# A minibinder for a DUF2914 domain

The starting design is a 93-residue minibinder that lays one of its strands alongside a strand of its target, a DUF2914 domain-containing protein from a Nitrospinota bacterium. All structures and outcomes described here are computational predictions, and none comes from an experiment.

Target sequence: MPPLLLSALLFCFLLAPNGRSAIAATAQVPSYTAVLADGPARKTPVMEFDCHQDVYVFFTWYGLSGLHQITALWYNPGEKQESQIDLKFIAAEGKTENWVALKLLDLKREKNPVLPSLASSKFIGKWETRIYLDGNFLEKKNFEVRCD

Starting design: MLSPDIREFLREFARELREFLRRYNPDEADRVDRELLDNLDRMTLEEAKRLLRRYFSEVAGATVEGDGDRLVLRFRRVYIQRFGDGLSLARQR

Here is the predicted structure of the unmutated complex.
Amino acid sequence: MPPLLLSALLFCFLLAPNGRSAIAATAQVPSYTAVLADGPARKTPVMEFDCHQDVYVFFTWYGLSGLHQITALWYNPGEKQESQIDLKFIAAEGKTENWVALKLLDLKREKNPVLPSLASSKFIGKWETRIYLDGNFLEKKNFEVRCD
Amino acid sequence: MLSPDIREFLREFARELREFLRRYNPDEADRVDRELLDNLDRMTLEEAKRLLRRYFSEVAGATVEGDGDRLVLRFRRVYIQRFGDGLSLARQR
């Protein structure tokens, strides 16, 4: 980053106290992490899931206070929204952890309570989850679901 | 003491926890009404968290998911999570 750009951004920051520094995209912009995982304890990224697994997104939130809401929209391989999960939480000072999960087996049972295996083919392929905080889009994540 | 939004969240959270408790410890579930829900208008956040931690500990041996510092209670389409001092309530639609 050139020194002239850094100086100009610092000057703008001093004149506009509500504005965030443009050079802060790395240090102040990421107020969270979000990781796909295959279990409630796992934080190592997983991009591929068995069709009998649950798909977790683990969050760590930094520097939030008060009440917040996460919304996760889940789109199947046919680009149809299959689920919406809303998570409300009270942020802890410093760091707050929580997660949302797509329960694939539960979804299959809802689609065909008598023979859930008939619903499984609709769920095989590339999925997308879209993550919002307080109605603001944060990111999307893609993952693959397979049956072995 | 509590802002209206936080009070409503705690009421919602406590109601879900009470329903889970009814399956495992009905006497403790009744205390959620008397100790927490009836008194939310007069409580601080820290007082409410202290009671909720106690109610969670009554079901710790019955939890389906989590370890010591991370507890998850699941009932139908609702998940209650306690990670350290954090409280989260998720609903699936």

The binder's fourth strand makes backbone hydrogen bonds with the target's Gln84, Asp86, Lys88 and Ile90. On one side of this pairing, binder helices cover the target's Leu67 and Ile90. On the other, the binder's second and third strands meet the target's Trp99 and Lys103. Every edit is to the binder, and each mutant is built from and compared with the current lead, initially the starting design.

## The first helix and the sheet

The first mutant combines D5F and R91K. Asp5 rests against the target's Leu67, and Arg91 pairs through its backbone with the target's Asp86. The combination is predicted to be very harmful, leaving no reliable placement on the target. Lysine can make the same backbone bond, so the original contacts offer no simple explanation.

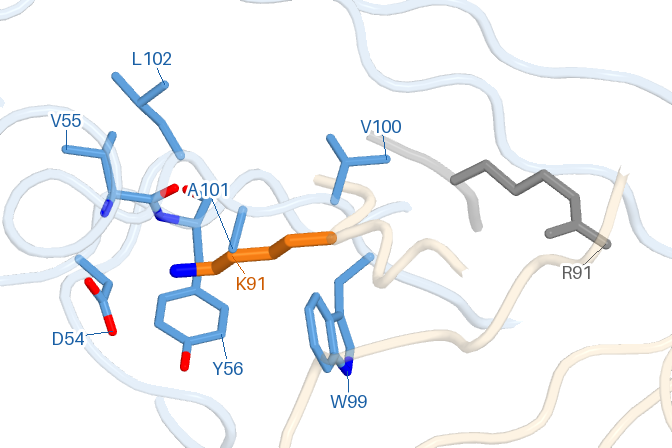
R91K overlaid on the earlier pose near target Tyr56 and Trp99, with the old side chain gray, the new one orange and target residues blue. These views use one predicted model apiece and draw its polar contacts as dashes; the text counts only contacts that most of the models share.

R70S removes an arginine close to the target's Lys43, while G86N replaces a glycine that grazes the target's Ile90. This pair is predicted to be helpful and becomes the current lead. Ser70 hydrogen-bonds to the target's Trp99, and Asn86 to the backbone of its Glu97. These bonds and the relief of charge repulsion probably outweigh the loss of hydrogen bonds to the target's Ile90 and Asn98.

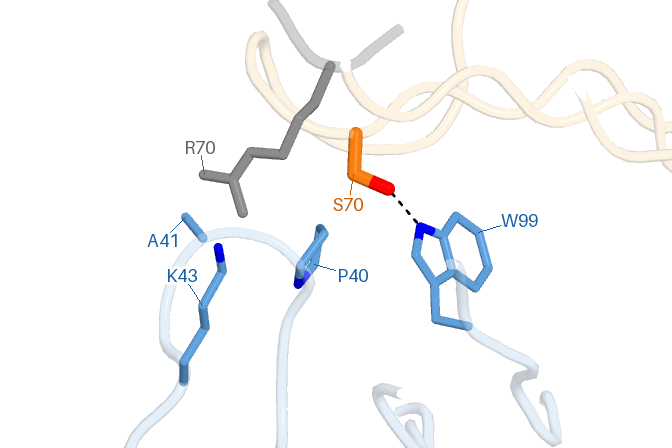
R70S with target Pro40, Ala41, Lys43 and Trp99.

I6A and F9M both alter the first helix, where Ile6 touches the target's Ile90 and Phe9 lies across its Leu67, Lys88 and Ile90. Together they are predicted to be severely harmful. The binder finds no convincing position, perhaps because a methyl group and a flexible chain cover this largely nonpolar patch poorly.

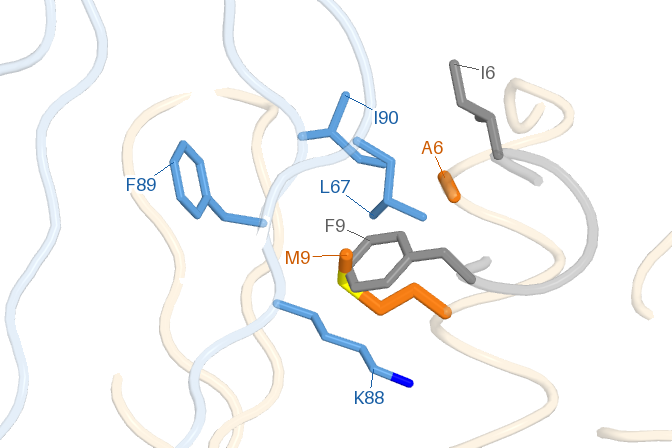
F9M and I6A with target Leu67, Lys88, Phe89 and Ile90.

F9A removes the same ring, accompanied by E65A, which takes away a salt bridge to the target's Lys103. The predicted effect is very harmful, and the binding mode becomes uncertain. Lost nonpolar contact, lost charge pairing or both could be responsible.

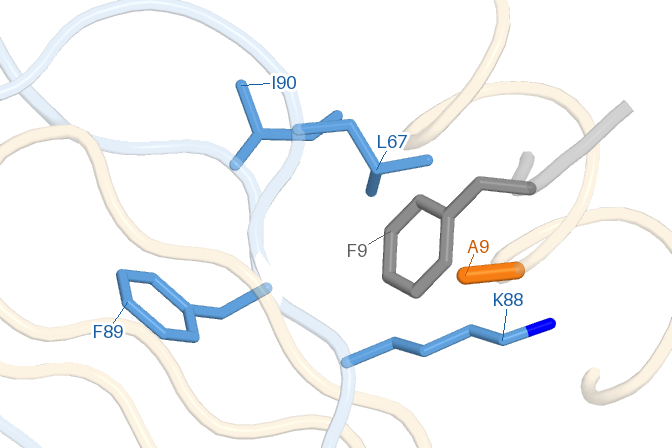
F9A overlaid on the earlier pose, with target Leu67, Lys88 and Ile90.

## The loop and the third and fourth strands

Arg77, in a binder loop, forms a salt bridge with the target's Glu110, and Arg91 pairs with the target's Asp86. Changing them by R77V and R91Y is predicted to be highly harmful. No dependable complex emerges, and the effects of the two edits cannot be separated.

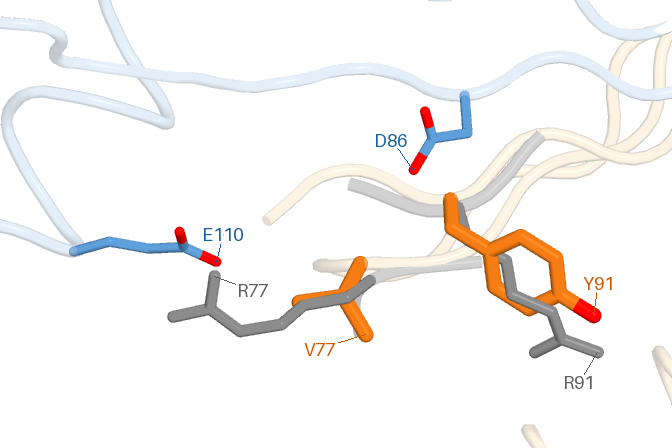
R91Y and R77V with target Asp86 and Glu110.

R77N gives up that salt bridge too, this time alongside Q81I. Gln81 lies against the target's Trp99 and hydrogen-bonds to its backbone. These edits are predicted to be helpful, and both are carried forward. Asn77 makes no lasting target contact and Ile81 only brushes the target's Leu87, so the contacts do not explain the gain. The Glu110 bridge is evidently dispensable here.

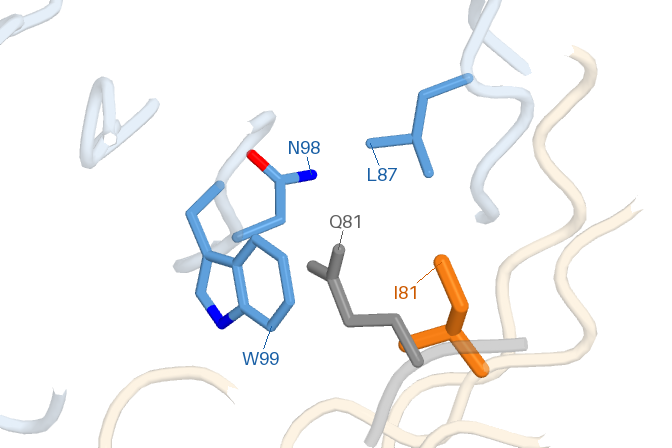
Q81I with target Leu87, Asn98 and Trp99.

F83Y adds a hydroxyl to a ring touching the target's Leu87, Asn98 and Trp99, while A90V enlarges a side chain resting on that same Leu87. The prediction is that the pair is helpful, making this mutant the current lead. Tyr83 hydrogen-bonds to the target's Glu97, and Val90 stays against Leu87. Elsewhere, the binder's Ile81 settles onto Trp99, its Gln92 bonds to the target's Ser83, and its Arg74 trades a salt bridge with the target's Asp106 for contact with Lys103. A closer overall fit may explain the gain, especially as valine suits both strands and nonpolar neighbors.

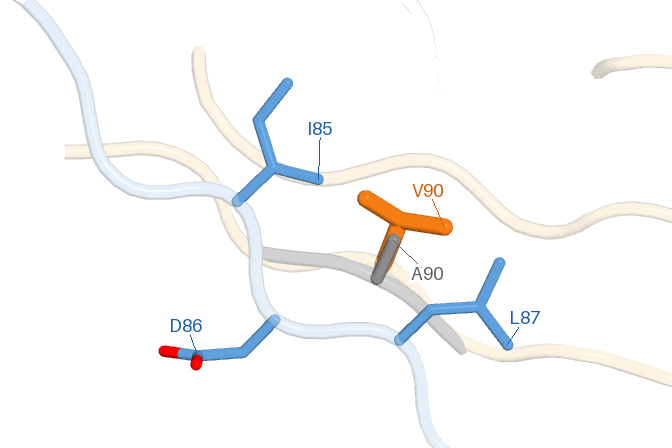
A90V with target Ile85, Asp86 and Leu87.

## The helical contact and the loop beside Trp99

F9L puts leucine in place of the ring over the target's Leu67, Lys88 and Ile90. Its partner, D67S, removes a binder charge near the similarly charged target Glu97. This mutant is predicted to be very harmful and cannot be placed with confidence. Easing repulsion would ordinarily help, so suspicion falls on the lost ring, although Asp67 might also support its own loop.

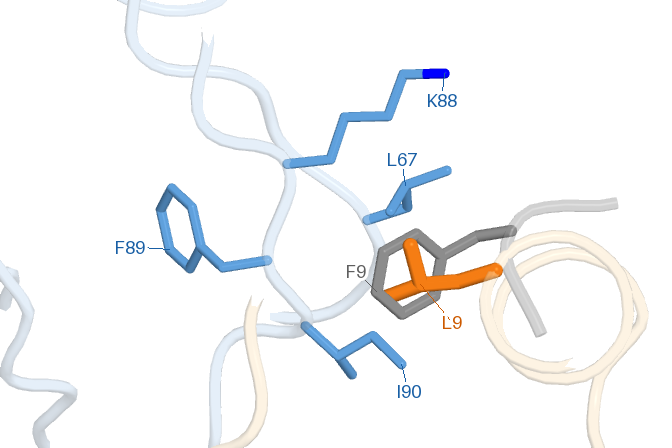
F9L with target Leu67, Lys88, Phe89 and Ile90.

G66A changes a loop glycine that lightly contacts the target's Gly39 to Ala41, Tyr56, Phe58 and Trp99. It comes with R91P, at the position paired with the target's Asp86. A strongly harmful effect is predicted, with no well-defined complex. Proline lacks the amide hydrogen used in strand pairing, and alanine may crowd the loop, so either could be the cause.

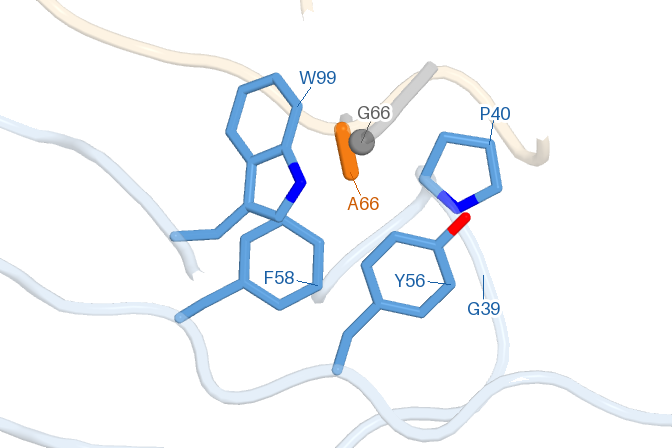
G66A with target Gly39, Pro40, Tyr56, Phe58 and Trp99.

## The paired strand and its neighbors

Y83F removes the hydroxyl bonded to the target's Glu97. Q92T shortens a glutamine that bonds to the target's Ser83 and lies against its Ile85. Jointly, they are predicted to be very harmful, and the binder's position is left unresolved. Earlier leads accommodated Phe83, which makes Thr92 the likelier cause.

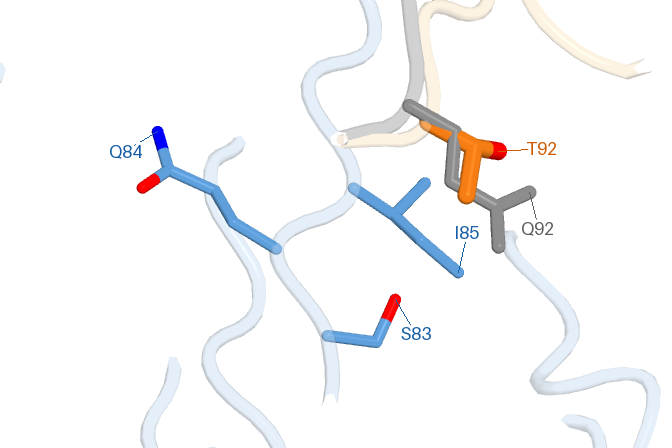
Q92T with target Ser83, Gln84 and Ile85.

Q92H replaces the same glutamine, while L89A trims a residue whose backbone pairs with the target's Lys88. The computed outcome is severely harmful, with no trustworthy docking arrangement. Histidine may fit poorly beside the target's Ser83 and Ile85, or the strand may need leucine's bulk for support.

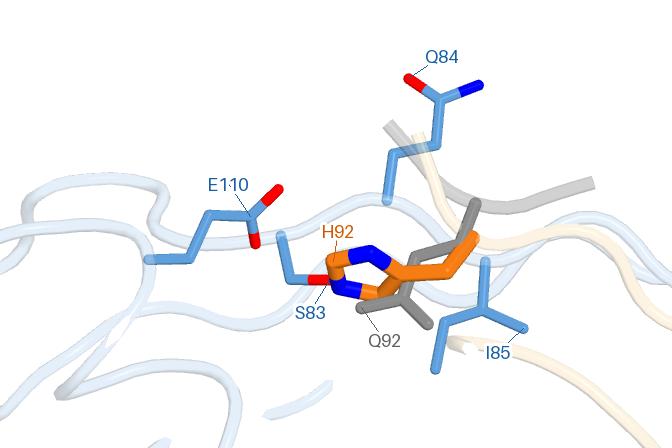
Q92H with target Ser83, Gln84, Ile85 and Glu110.

E65D shortens the glutamate that touches the target's Trp99 and forms a salt bridge with its Lys103. L89Q makes the residue paired with the target's Lys88 polar. The two are predicted to be very harmful. Gln89 keeps the backbone bond, but the binder shifts, and Asp65 meets the target's Pro40 instead. The binder's Asp5, Ser70 and Arg74 lose their respective contacts with the target's Leu67, Trp99 and Lys103. Aspartate may be too short for the bridge, though Gln89 could also drive the shift.

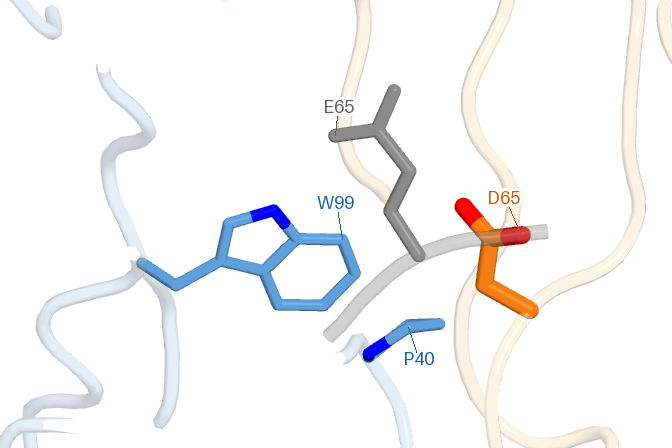
E65D with target Pro40 and Trp99, the old binder overlaid on the new pose.

Y83K replaces the tyrosine bonded to the target's Glu97. R93F replaces the terminal arginine, which lies against the target's Gln84, pairs with its backbone and forms a salt bridge with Asp86. These edits are predicted to be harmless but bring no clear gain, so the current lead stays. Lys83 only skims Glu97, Phe93 keeps both Gln84 contacts, and the binder's Gln92 loses its bond to the target's Ser83. The retained backbone pairing may matter more than the lost polar contacts.

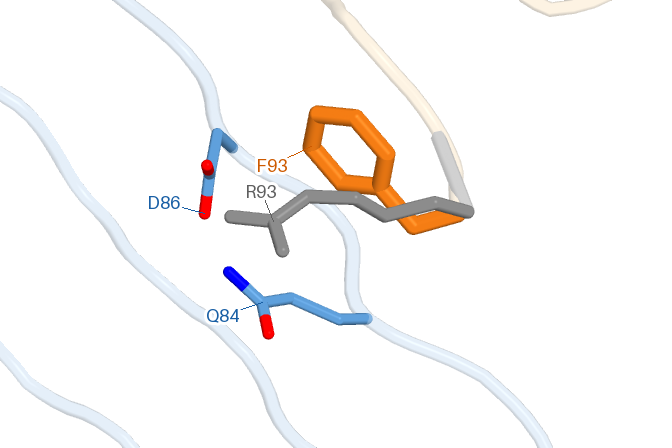
R93F with target Gln84 and Asp86.

D67N neutralizes the aspartate near the target's Glu97, and Q92L makes the side chain beside the target's Ser83 and Ile85 nonpolar. The result is predicted to be highly harmful, without a credible bound arrangement. Losing the Ser83 bond seems an insufficient explanation, since the preceding mutant tolerates that loss.

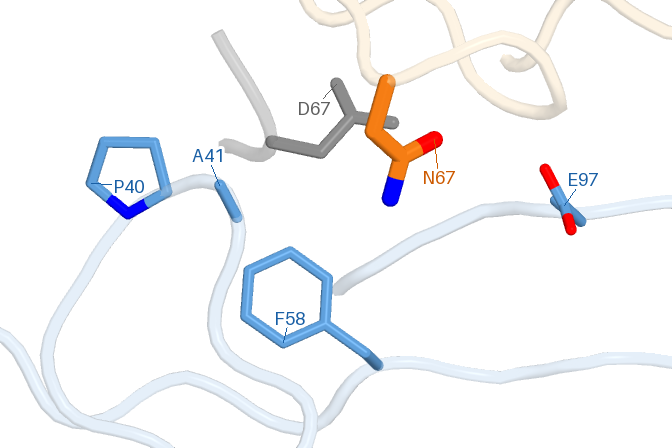
D67N overlaid on the earlier pose, with target Pro40, Ala41, Phe58 and Glu97.

L89Y enlarges the residue paired with the target's Lys88, while Q92D puts a shorter, charged side chain beside its Ser83 and Ile85. This pair is predicted to be very harmful. The Lys88 and Ser83 bonds survive and the binder's Asp67 gains contact with the target's Ala41, but the Ile85 contact and the bond from Tyr83 to the target's Glu97 disappear. Glutamine's fit against Ile85 may therefore count for more than its hydrogen bond, although Tyr89 could share the responsibility.

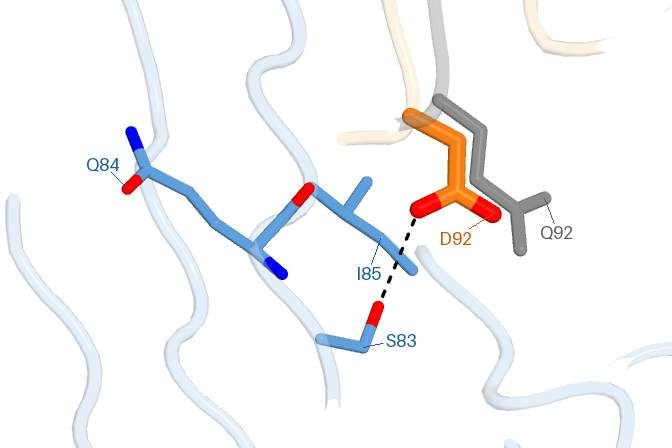
Q92D with target Ser83, Gln84 and Ile85.

## The interface as a whole

The best design overall carries R70S, R77N, Q81I, F83Y, G86N and A90V. It is predicted to be much better than the start, and its interface is modelled with confidence.

Final design: MLSPDIREFLREFARELREFLRRYNPDEADRVDRELLDNLDRMTLEEAKRLLRRYFSEVAGATVEGDGDSLVLRFRNVYIIRYGDNLSLVRQR

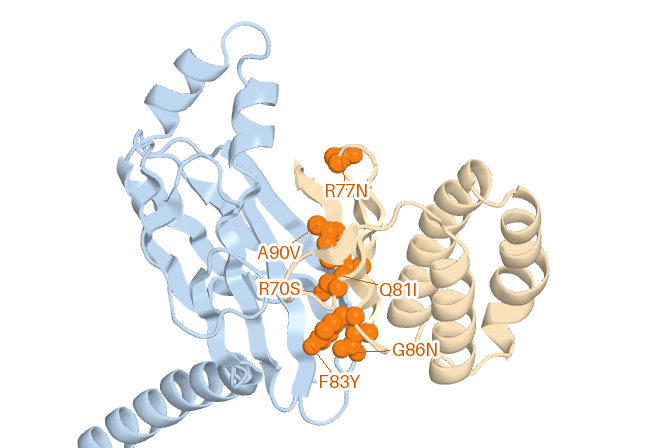
The final complex, with the target pale blue, the binder pale orange and side chains that differ from the start as orange spheres.

All edits come in pairs, so preferences at single positions remain inferences. The predictions favor a binder strand paired with the target's Gln84, Asp86 and Lys88. Along it, they favor leucine at 89, a compact nonpolar residue such as valine at 90, arginine at 91 and glutamine at 92. Every mutant altering Leu89, Arg91 or Gln92 fares much worse, as does every mutant altering Phe9, whose aromatic ring covers the target's Leu67, Lys88 and Ile90.

Around the target's Trp99, the predictions favor a small polar residue at binder position 70, a nonpolar one at 81 and a glutamate at 65 long enough to reach the target's Lys103. Binder positions 77, 83 and 93 appear more accommodating. The features to avoid are a positive charge beside the target's Lys43, smaller side chains over its Ile90 patch and proline in the paired strand.